# Mutating a minibinder against a phage tail assembly protein

The target is a phage tail assembly protein from Pseudomonadota, possibly a single domain of it.

Target sequence: MVAKITKPAGADEDKKDLPAWLKPGDGFVDVVLSRALDLSGSKTTVLRVREVTVDDQLTVEEMKGSEARKEISLFANLCEVSPADIAKLPLRDYARLQASLGVFTD

Its site consists of helical surfaces that mix nonpolar side chains with glutamates, bordered by loops bearing aspartates. The binder, a 75-residue minibinder, meets this site with its helices 2 and 3.

Starting binder sequence: SEEIRELLAEIAELFRRAAKRGYSEPFFIGRIIYNYLRRRAERGLSRRERERVIRQLRRLLRKLRREYERLKREQ

Predicted starting complex, target first:
Amino acid sequence: MVAKITKPAGADEDKKDLPAWLKPGDGFVDVVLSRALDLSGSKTTVLRVREVTVDDQLTVEEMKGSEARKEISLFANLCEVSPADIAKLPLRDYARLQASLGVFTD
Amino acid sequence: SEEIRELLAEIAELFRRAAKRGYSEPFFIGRIIYNYLRRRAERGLSRRERERVIRQLRRLLRKLRREYERLKREQ
């Protein structure tokens, strides 16, 4: 009952239609990787992407470097891993991170 | 599909208008999502996937229009 009052109907509909590898939570999205990866010595199957904030957006926009490096830095901050860990992701898993940003739009 | 192409074109035009006004920086997150959806659409989609992409593009366009108008008012 209470949860229905606190969420827009459109947001609930969109979450029902998410790929199996996107698992939204309260203030984050868990992204299931296409396979287990060794990130900084840890065998990792899920990356938790924190919901992006205005501060995150401003921080990235103030950075110097290519747009690609800024994007990698954004995901490193949101996932609490190193930029090198993000840069090592297979392209299919990187695309899953990009998709996760759309979970909290609107 | 034609609806997807139209939505992509509208969002791309909004990015161009935002850049002309100097608003390009606030649209960084939106551009990441746009690029993902554009690339997804280029690879071919089932009917269910197409419907999902259309909903996501509509939502993105609505959000970017709101951000554009907000920044315009603040100027």

All structures and binding effects described here are computed, and none is measured. Each round mutates the best design so far, called the reference, and compares the variant with it. Mutated residues always belong to the binder, and the partners named for them belong to the target.

## The helix 2 face and the end of helix 3

Round 1 combines Phe28 to Val with Arg59 to Tyr. Phe28, on helix 2, rests against target Val60, Glu67, Lys70 and Glu71. Arg59, on helix 3, pairs with Asp14 and hydrogen-bonds to Thr105 and the Gly102 backbone. Against the reference, the variant is at a large predicted disadvantage. No reliable bound arrangement emerges, perhaps because valine covers less surface and tyrosine lacks the charge.

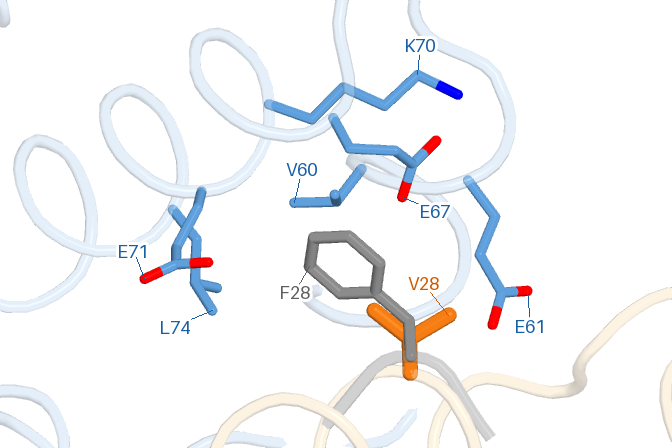
Phe28 to Val, overlaid on the earlier pose near target Val60, Glu67, Lys70 and Glu71, with the old side chain gray, the new one orange and target residues blue. Dashes in these pictures mark polar contacts in a single prediction; only those that persist from model to model count as bonds in the text.

Round 2 changes Ile32 to Arg and Lys63 to His. Ile32 lies against target Glu71, Gln98 and Leu101, while Lys63 touches Thr105. The predicted outcome for target engagement is a large loss. The model cannot place this variant with confidence; a long, charged side chain may fit poorly beside Leu101.

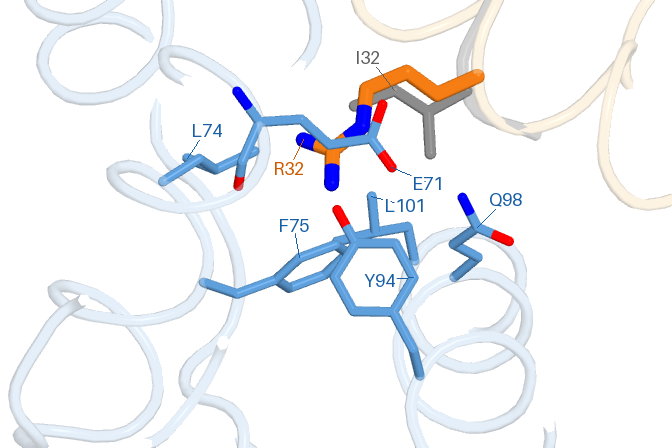
Ile32 to Arg, overlaid on the earlier pose near target Glu71, Gln98 and Leu101.

Round 3 mutates Arg62 to Ile and Arg66 to Ala on helix 3. Arg62 has no stable partner, and Arg66 only grazes target Asp106. Predicted binding strength shrinks sharply, leaving no dependable pose. Such sparse contacts do not explain the result, although removing positive charge near an acidic target loop could matter.

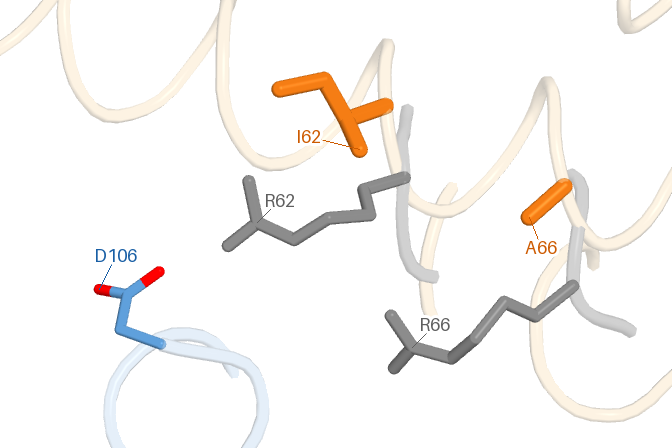
Arg62 to Ile and Arg66 to Ala, with target Asp106.

Round 4 introduces Glu25 to Ala and Gly44 to Glu. Glu25, on helix 2, presses against the similarly charged target Glu61, whereas Gly44 sits in a loop without a lasting contact. Carrying both, the binder is predicted to bind better and becomes the reference. Ala25 still touches Glu61, Glu44 finds no partner, and binder Arg55 loses its salt bridge to Asp14. Relief of charge repulsion is a plausible cause, though neither mutation is tested alone.

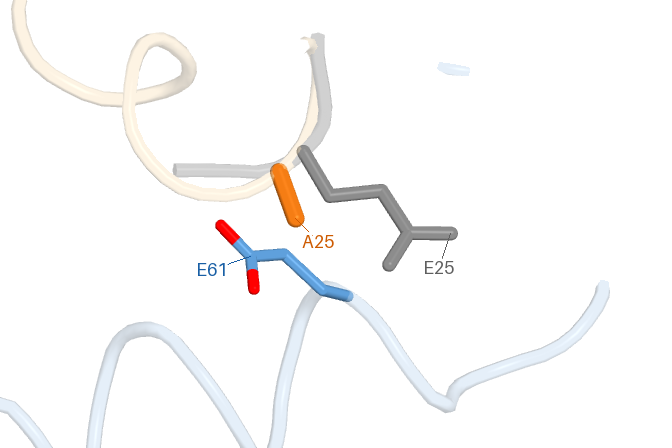
Glu25 to Ala, beside target Glu61.

## The middle of helix 2 and its neighbours

Round 5 pairs Tyr36 to Leu with Arg59 to Tyr. Tyr36 covers target Ala95, Gln98 and Ala99, and Arg59 now forms a salt bridge with Asp106. The computed effect on binding is strongly negative, and the placement becomes uncertain. Tyr59 is shared with round 1, which casts suspicion on it, but leucine may also cover the alanine patch poorly.

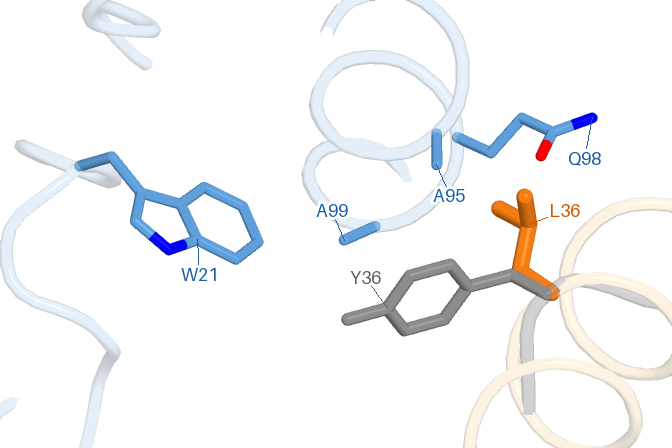
Tyr36 to Leu, overlaid on the earlier pose near target Ala95, Gln98 and Ala99.

Round 6 tests Ile33 to His and Tyr36 to Met. Ile33 contacts target Leu101 and Gly102, next to the patch under Tyr36. This variant is modelled as a much weaker binder than the reference. With no trustworthy pose, one can only infer that a polar ring at 33, a flexible chain at 36, or both suit this largely nonpolar surface badly.

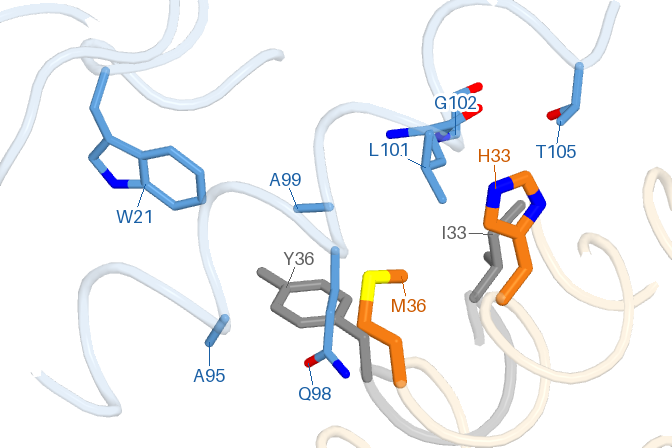
Ile33 to His and Tyr36 to Met, near target Ala95, Ala99, Leu101 and Gly102.

Round 7 changes Ile29 to Glu and Arg55 to Ala. Ile29 leans on target Gln57, and Arg55 pairs with Asp17. The predicted comparison heavily favors the reference, and the variant has no well-defined position on the target. Both mutations make the binder more negative against an acidic site, and Ala55 cannot form the salt bridge.

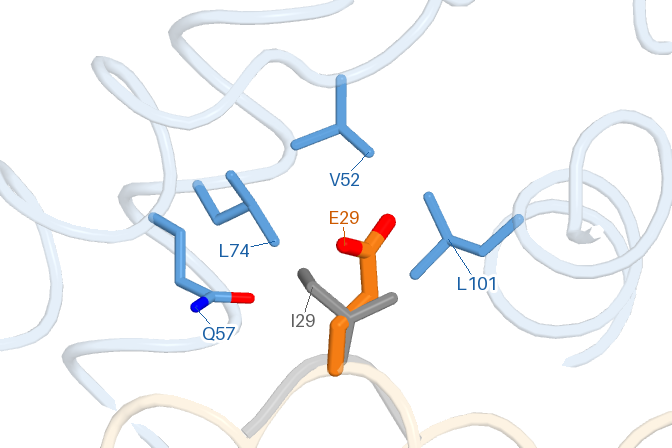
Ile29 to Glu, overlaid on the earlier pose near target Val52, Gln57 and Leu101.

Round 8 combines Ile33 to Lys with Arg39 to Met. Ile33 sits against target Leu101 and Gly102, while Arg39 hydrogen-bonds to Gln98. The result is a large loss of predicted engagement, without a credible docked structure. Lysine would bring charge to a nonpolar contact, and methionine cannot replace arginine's hydrogen bond.

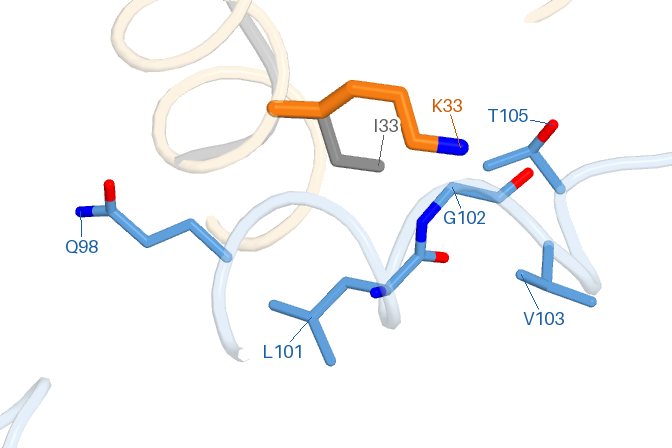
Ile33 to Lys, overlaid on the earlier pose near target Leu101 and Gly102.

Round 9 mutates Ile29 to Gln and Ile32 to Leu, at the contacts with target Gln57 and with Glu71, Gln98 and Leu101, respectively. Expected binding strength falls steeply, and the model settles on no convincing pose. Position 29 may need a nonpolar side chain, or position 32 may depend on isoleucine's particular branching.

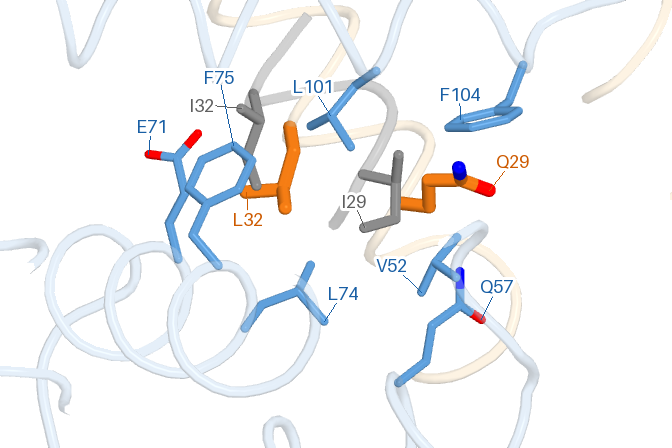
Ile29 to Gln and Ile32 to Leu, near target Gln57, Glu71 and Leu101.

Round 10 introduces Ile32 to Val and Tyr36 to Trp, one helical turn apart, where both original residues touch target Gln98. With these mutations, the binder is predicted to bind far worse than the reference. Yet both positions keep their partners, and Trp36 adds a hydrogen bond to the Ala95 backbone. Binder Ile29, Ile33 and Arg55 also gain contacts, so the contacts do not account for the loss.

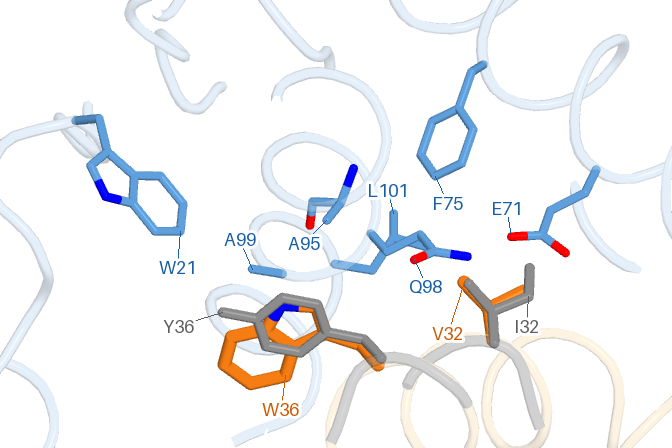
Ile32 to Val and Tyr36 to Trp, near target Ala95, Gln98, Ala99 and Leu101.

Round 11 pairs Tyr36 to Val with Arg52 to Ile. Tyr36 spans target Ala95, Gln98 and Ala99, and Arg52, on helix 3, forms a salt bridge with Asp17. The modelled effect is strongly negative. The binder shifts, Val36 no longer reaches Ala95, and Ile52 touches Lys4 and Asp17 without a charge pair. Arg55 regains Asp14, apparently too little to compensate.

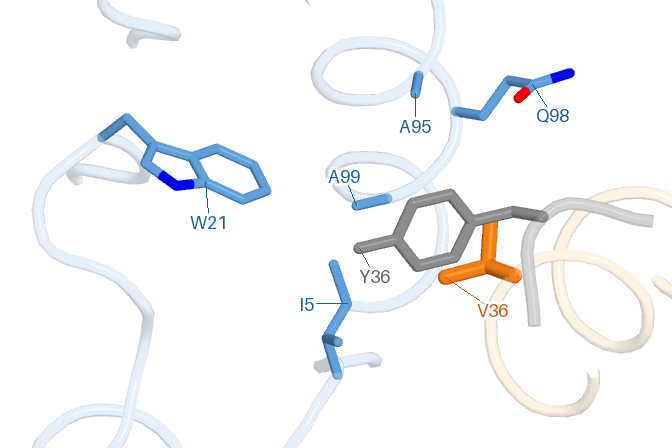
Tyr36 to Val, near target Ala95, Gln98 and Ala99.

## Polar contacts and the aromatic positions

Round 12 changes Arg39 to Asp and Arg55 to Tyr, whose partners are target Gln98 and Asp17, respectively. The variant is a weaker predicted binder than the reference. Asp39 makes no lasting contact, Tyr55 lies against Asp14 and hydrogen-bonds to it, and binder Arg59 bonds to the Gly102 backbone. These gains seem not to offset the lost interactions and positive charge.

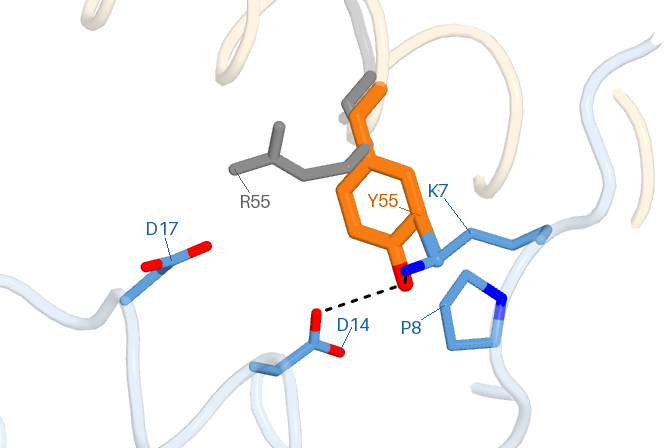
Arg55 to Tyr, near target Asp14 and Asp17.

Round 13 tests Ala25 to Glu and Tyr36 to Phe. Ala25 touches target Glu61, and Tyr36 covers Ala95, Gln98 and Ala99. In the computed comparison, the reference holds a large advantage. Glu25 again sits close to Glu61, while Phe36 keeps the alanines but loses Gln98. The restored repulsion fits round 4, though the missing hydroxyl may also contribute.

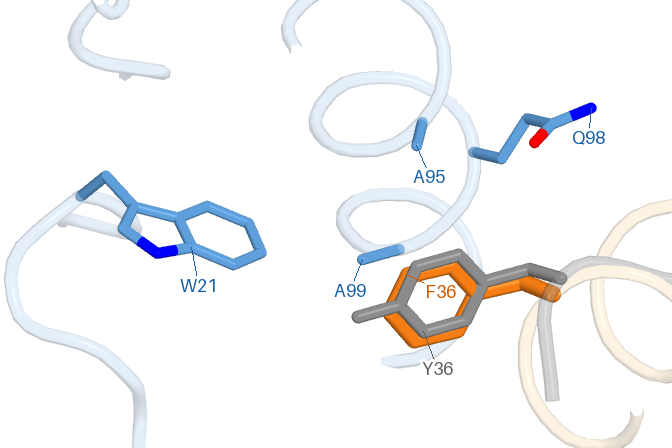
Tyr36 to Phe, near target Ala95, Gln98 and Ala99.

Round 14 mutates Asn35 to Arg and Arg59 to Lys. Asn35, on helix 2, has no consistent partner, while Arg59 pairs with target Asp106. The predicted outcome is an improvement, and this variant becomes the reference. Arg35 forms salt bridges with Glu67 and Glu71, and Lys59 preserves the one to Asp106. Arginine's reach toward the glutamates is a likely benefit, but it cannot be separated from the change at 59.

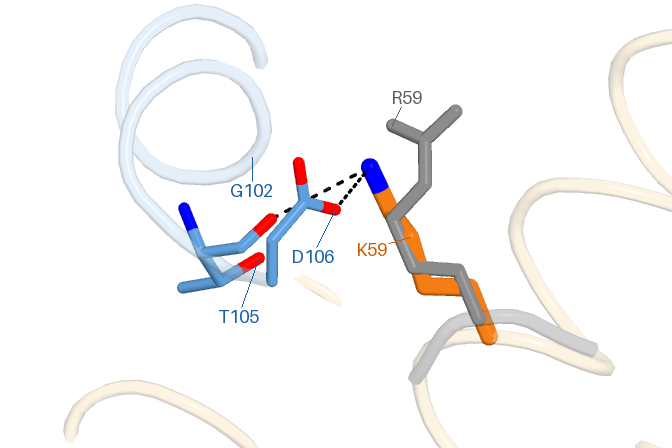
Arg59 to Lys, near target Gly102, Thr105 and Asp106.

Round 15 combines Phe28 to Trp with Arg31 to Ser. Phe28 nestles among target Val60, Glu67, Lys70 and Glu71, and Arg31 in this reference pairs with Glu67. Modelled binding strength declines. Trp28 reaches Leu74 and hydrogen-bonds to Glu67, but both Ser31 and binder Arg35 now lack a salt bridge to that glutamate. Ala25 also trades Glu61 for Gln57. The lost charge pairs may outweigh the larger ring's contacts.

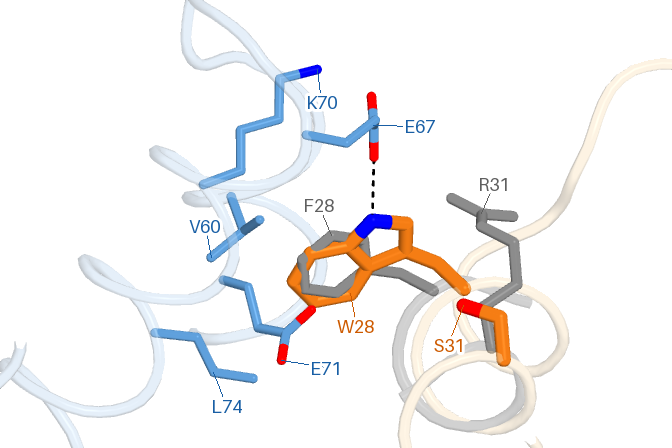
Phe28 to Trp and Arg31 to Ser, near target Val60, Glu67, Glu71 and Leu74.

Round 16 introduces Phe28 to Leu and Ile33 to Val. Phe28 spans the target surface from Val60 to Glu71, and Ile33 meets Leu101 and Gly102. So mutated, the binder is expected to bind much worse than the reference. Val33 retains its partners, but Leu28 keeps only Val60, and binder Arg35 loses Glu67. This suggests a need for a broad ring at 28, without excluding a cost from Val33.

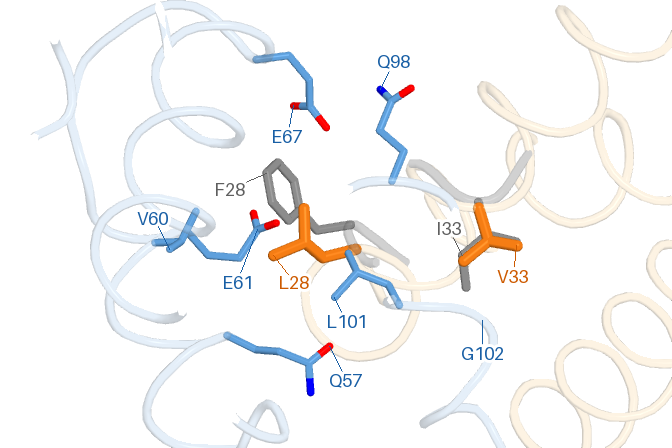
Phe28 to Leu and Ile33 to Val, near target Val60, Glu67, Leu101 and Gly102.

## The rim of the interface

Round 17 changes Arg39 to Leu and Lys63 to Gly. Arg39 hydrogen-bonds to target Gln98, while Lys63 lies along Thr105 and Asp106 and bonds to the latter's backbone. The predicted effect is negative. Neither replacement holds a contact, although binder Lys59 gains a bond to the Gly102 backbone. The lost polar contacts probably matter, and glycine may also loosen helix 3.

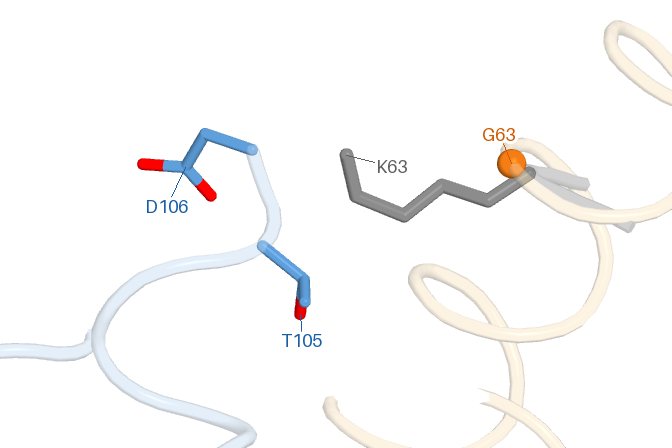
Lys63 to Gly, beside target Thr105 and Asp106.

Round 18 tests Ser24 to Lys on helix 2 and Gln56 to Met on helix 3. Neither original residue holds a steady contact with the target. The variant is a stronger predicted binder and becomes the reference. Lys24 has no partner, and Met56 only brushes Ala99 and Gly102. Elsewhere, binder Arg52 gains a salt bridge to Asp17 and contact with Pro19, and Lys59 bonds to the Gly102 backbone. The benefit may be indirect, through the seating of helix 3 or added positive charge.

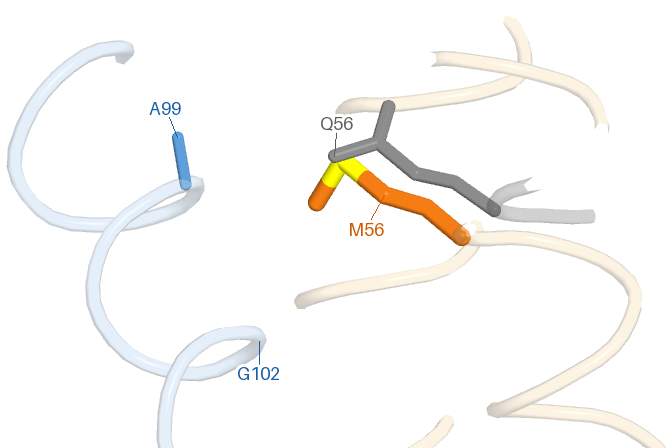
Gln56 to Met, near target Ala99 and Gly102.

Round 19 pairs Arg31 to Lys with Arg52 to Glu. Arg31 forms a salt bridge with target Glu67, and Arg52 touches Pro19 and engages both the side chain and backbone of Asp17. The predicted advantage goes to the reference. Lys31 only skims Glu67, and Glu52 scarcely reaches Asp17 and Pro19. Lysine's shorter reach and an acid placed near Asp17 could each contribute.

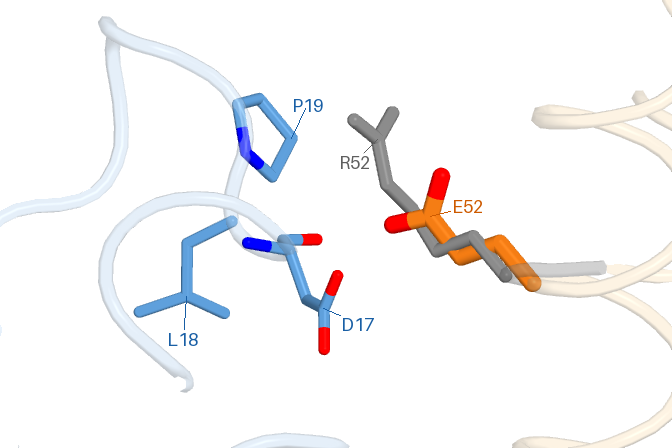
Arg52 to Glu, near target Asp17, Leu18 and Pro19.

## The interface as a whole

The best design comes from round 18 and carries Ser24 to Lys, Glu25 to Ala, Asn35 to Arg, Gly44 to Glu, Gln56 to Met and Arg59 to Lys. It is predicted to bind far better than the starting design, with a confidently modelled interface.

Final binder sequence: SEEIRELLAEIAELFRRAAKRGYKAPFFIGRIIYRYLRRRAERELSRRERERVIRMLRKLLRKLRREYERLKREQ

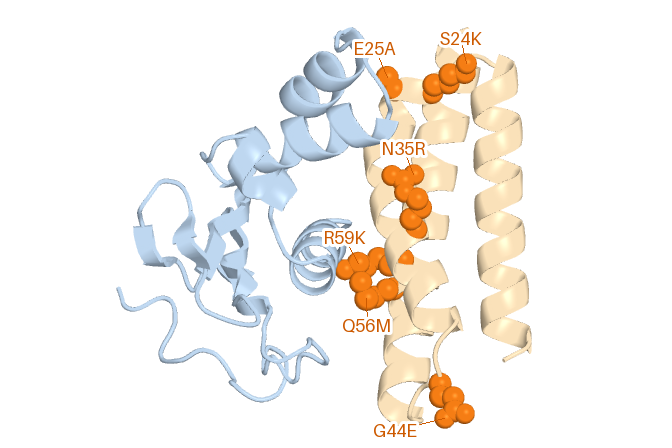
The final complex, with the target pale blue, the binder pale orange and side chains that differ from the start as orange spheres.

Because mutations come in pairs, preferences at single positions are inferences. The predictions favor a closely fitted nonpolar face on binder helix 2: Phe28 against target Val60, Glu67, Lys70 and Glu71; Ile29 at Val52 and Gln57; Ile32 and Ile33 at Leu101; and Tyr36 over Ala95 and Ala99. Every variant that alters one of these residues fares worse in the model, even with conservative replacements.

Around that face, the predictions favor long, positively charged side chains. Binder Arg31 and Arg35 meet the target's Glu67 and Glu71 patch, Arg48, Arg52 and Arg55 gather at Asp17, and Lys59 lies by Gly102, Thr105 and Asp106. A small neutral residue appears to suit position 25, opposite Glu61.

The predictions disfavor acids facing target acids, polar or resized side chains in the nonpolar face, and removal of basic rim residues, including binder Arg39, Arg62, Lys63 and Arg66, whose contacts are intermittent or minimal.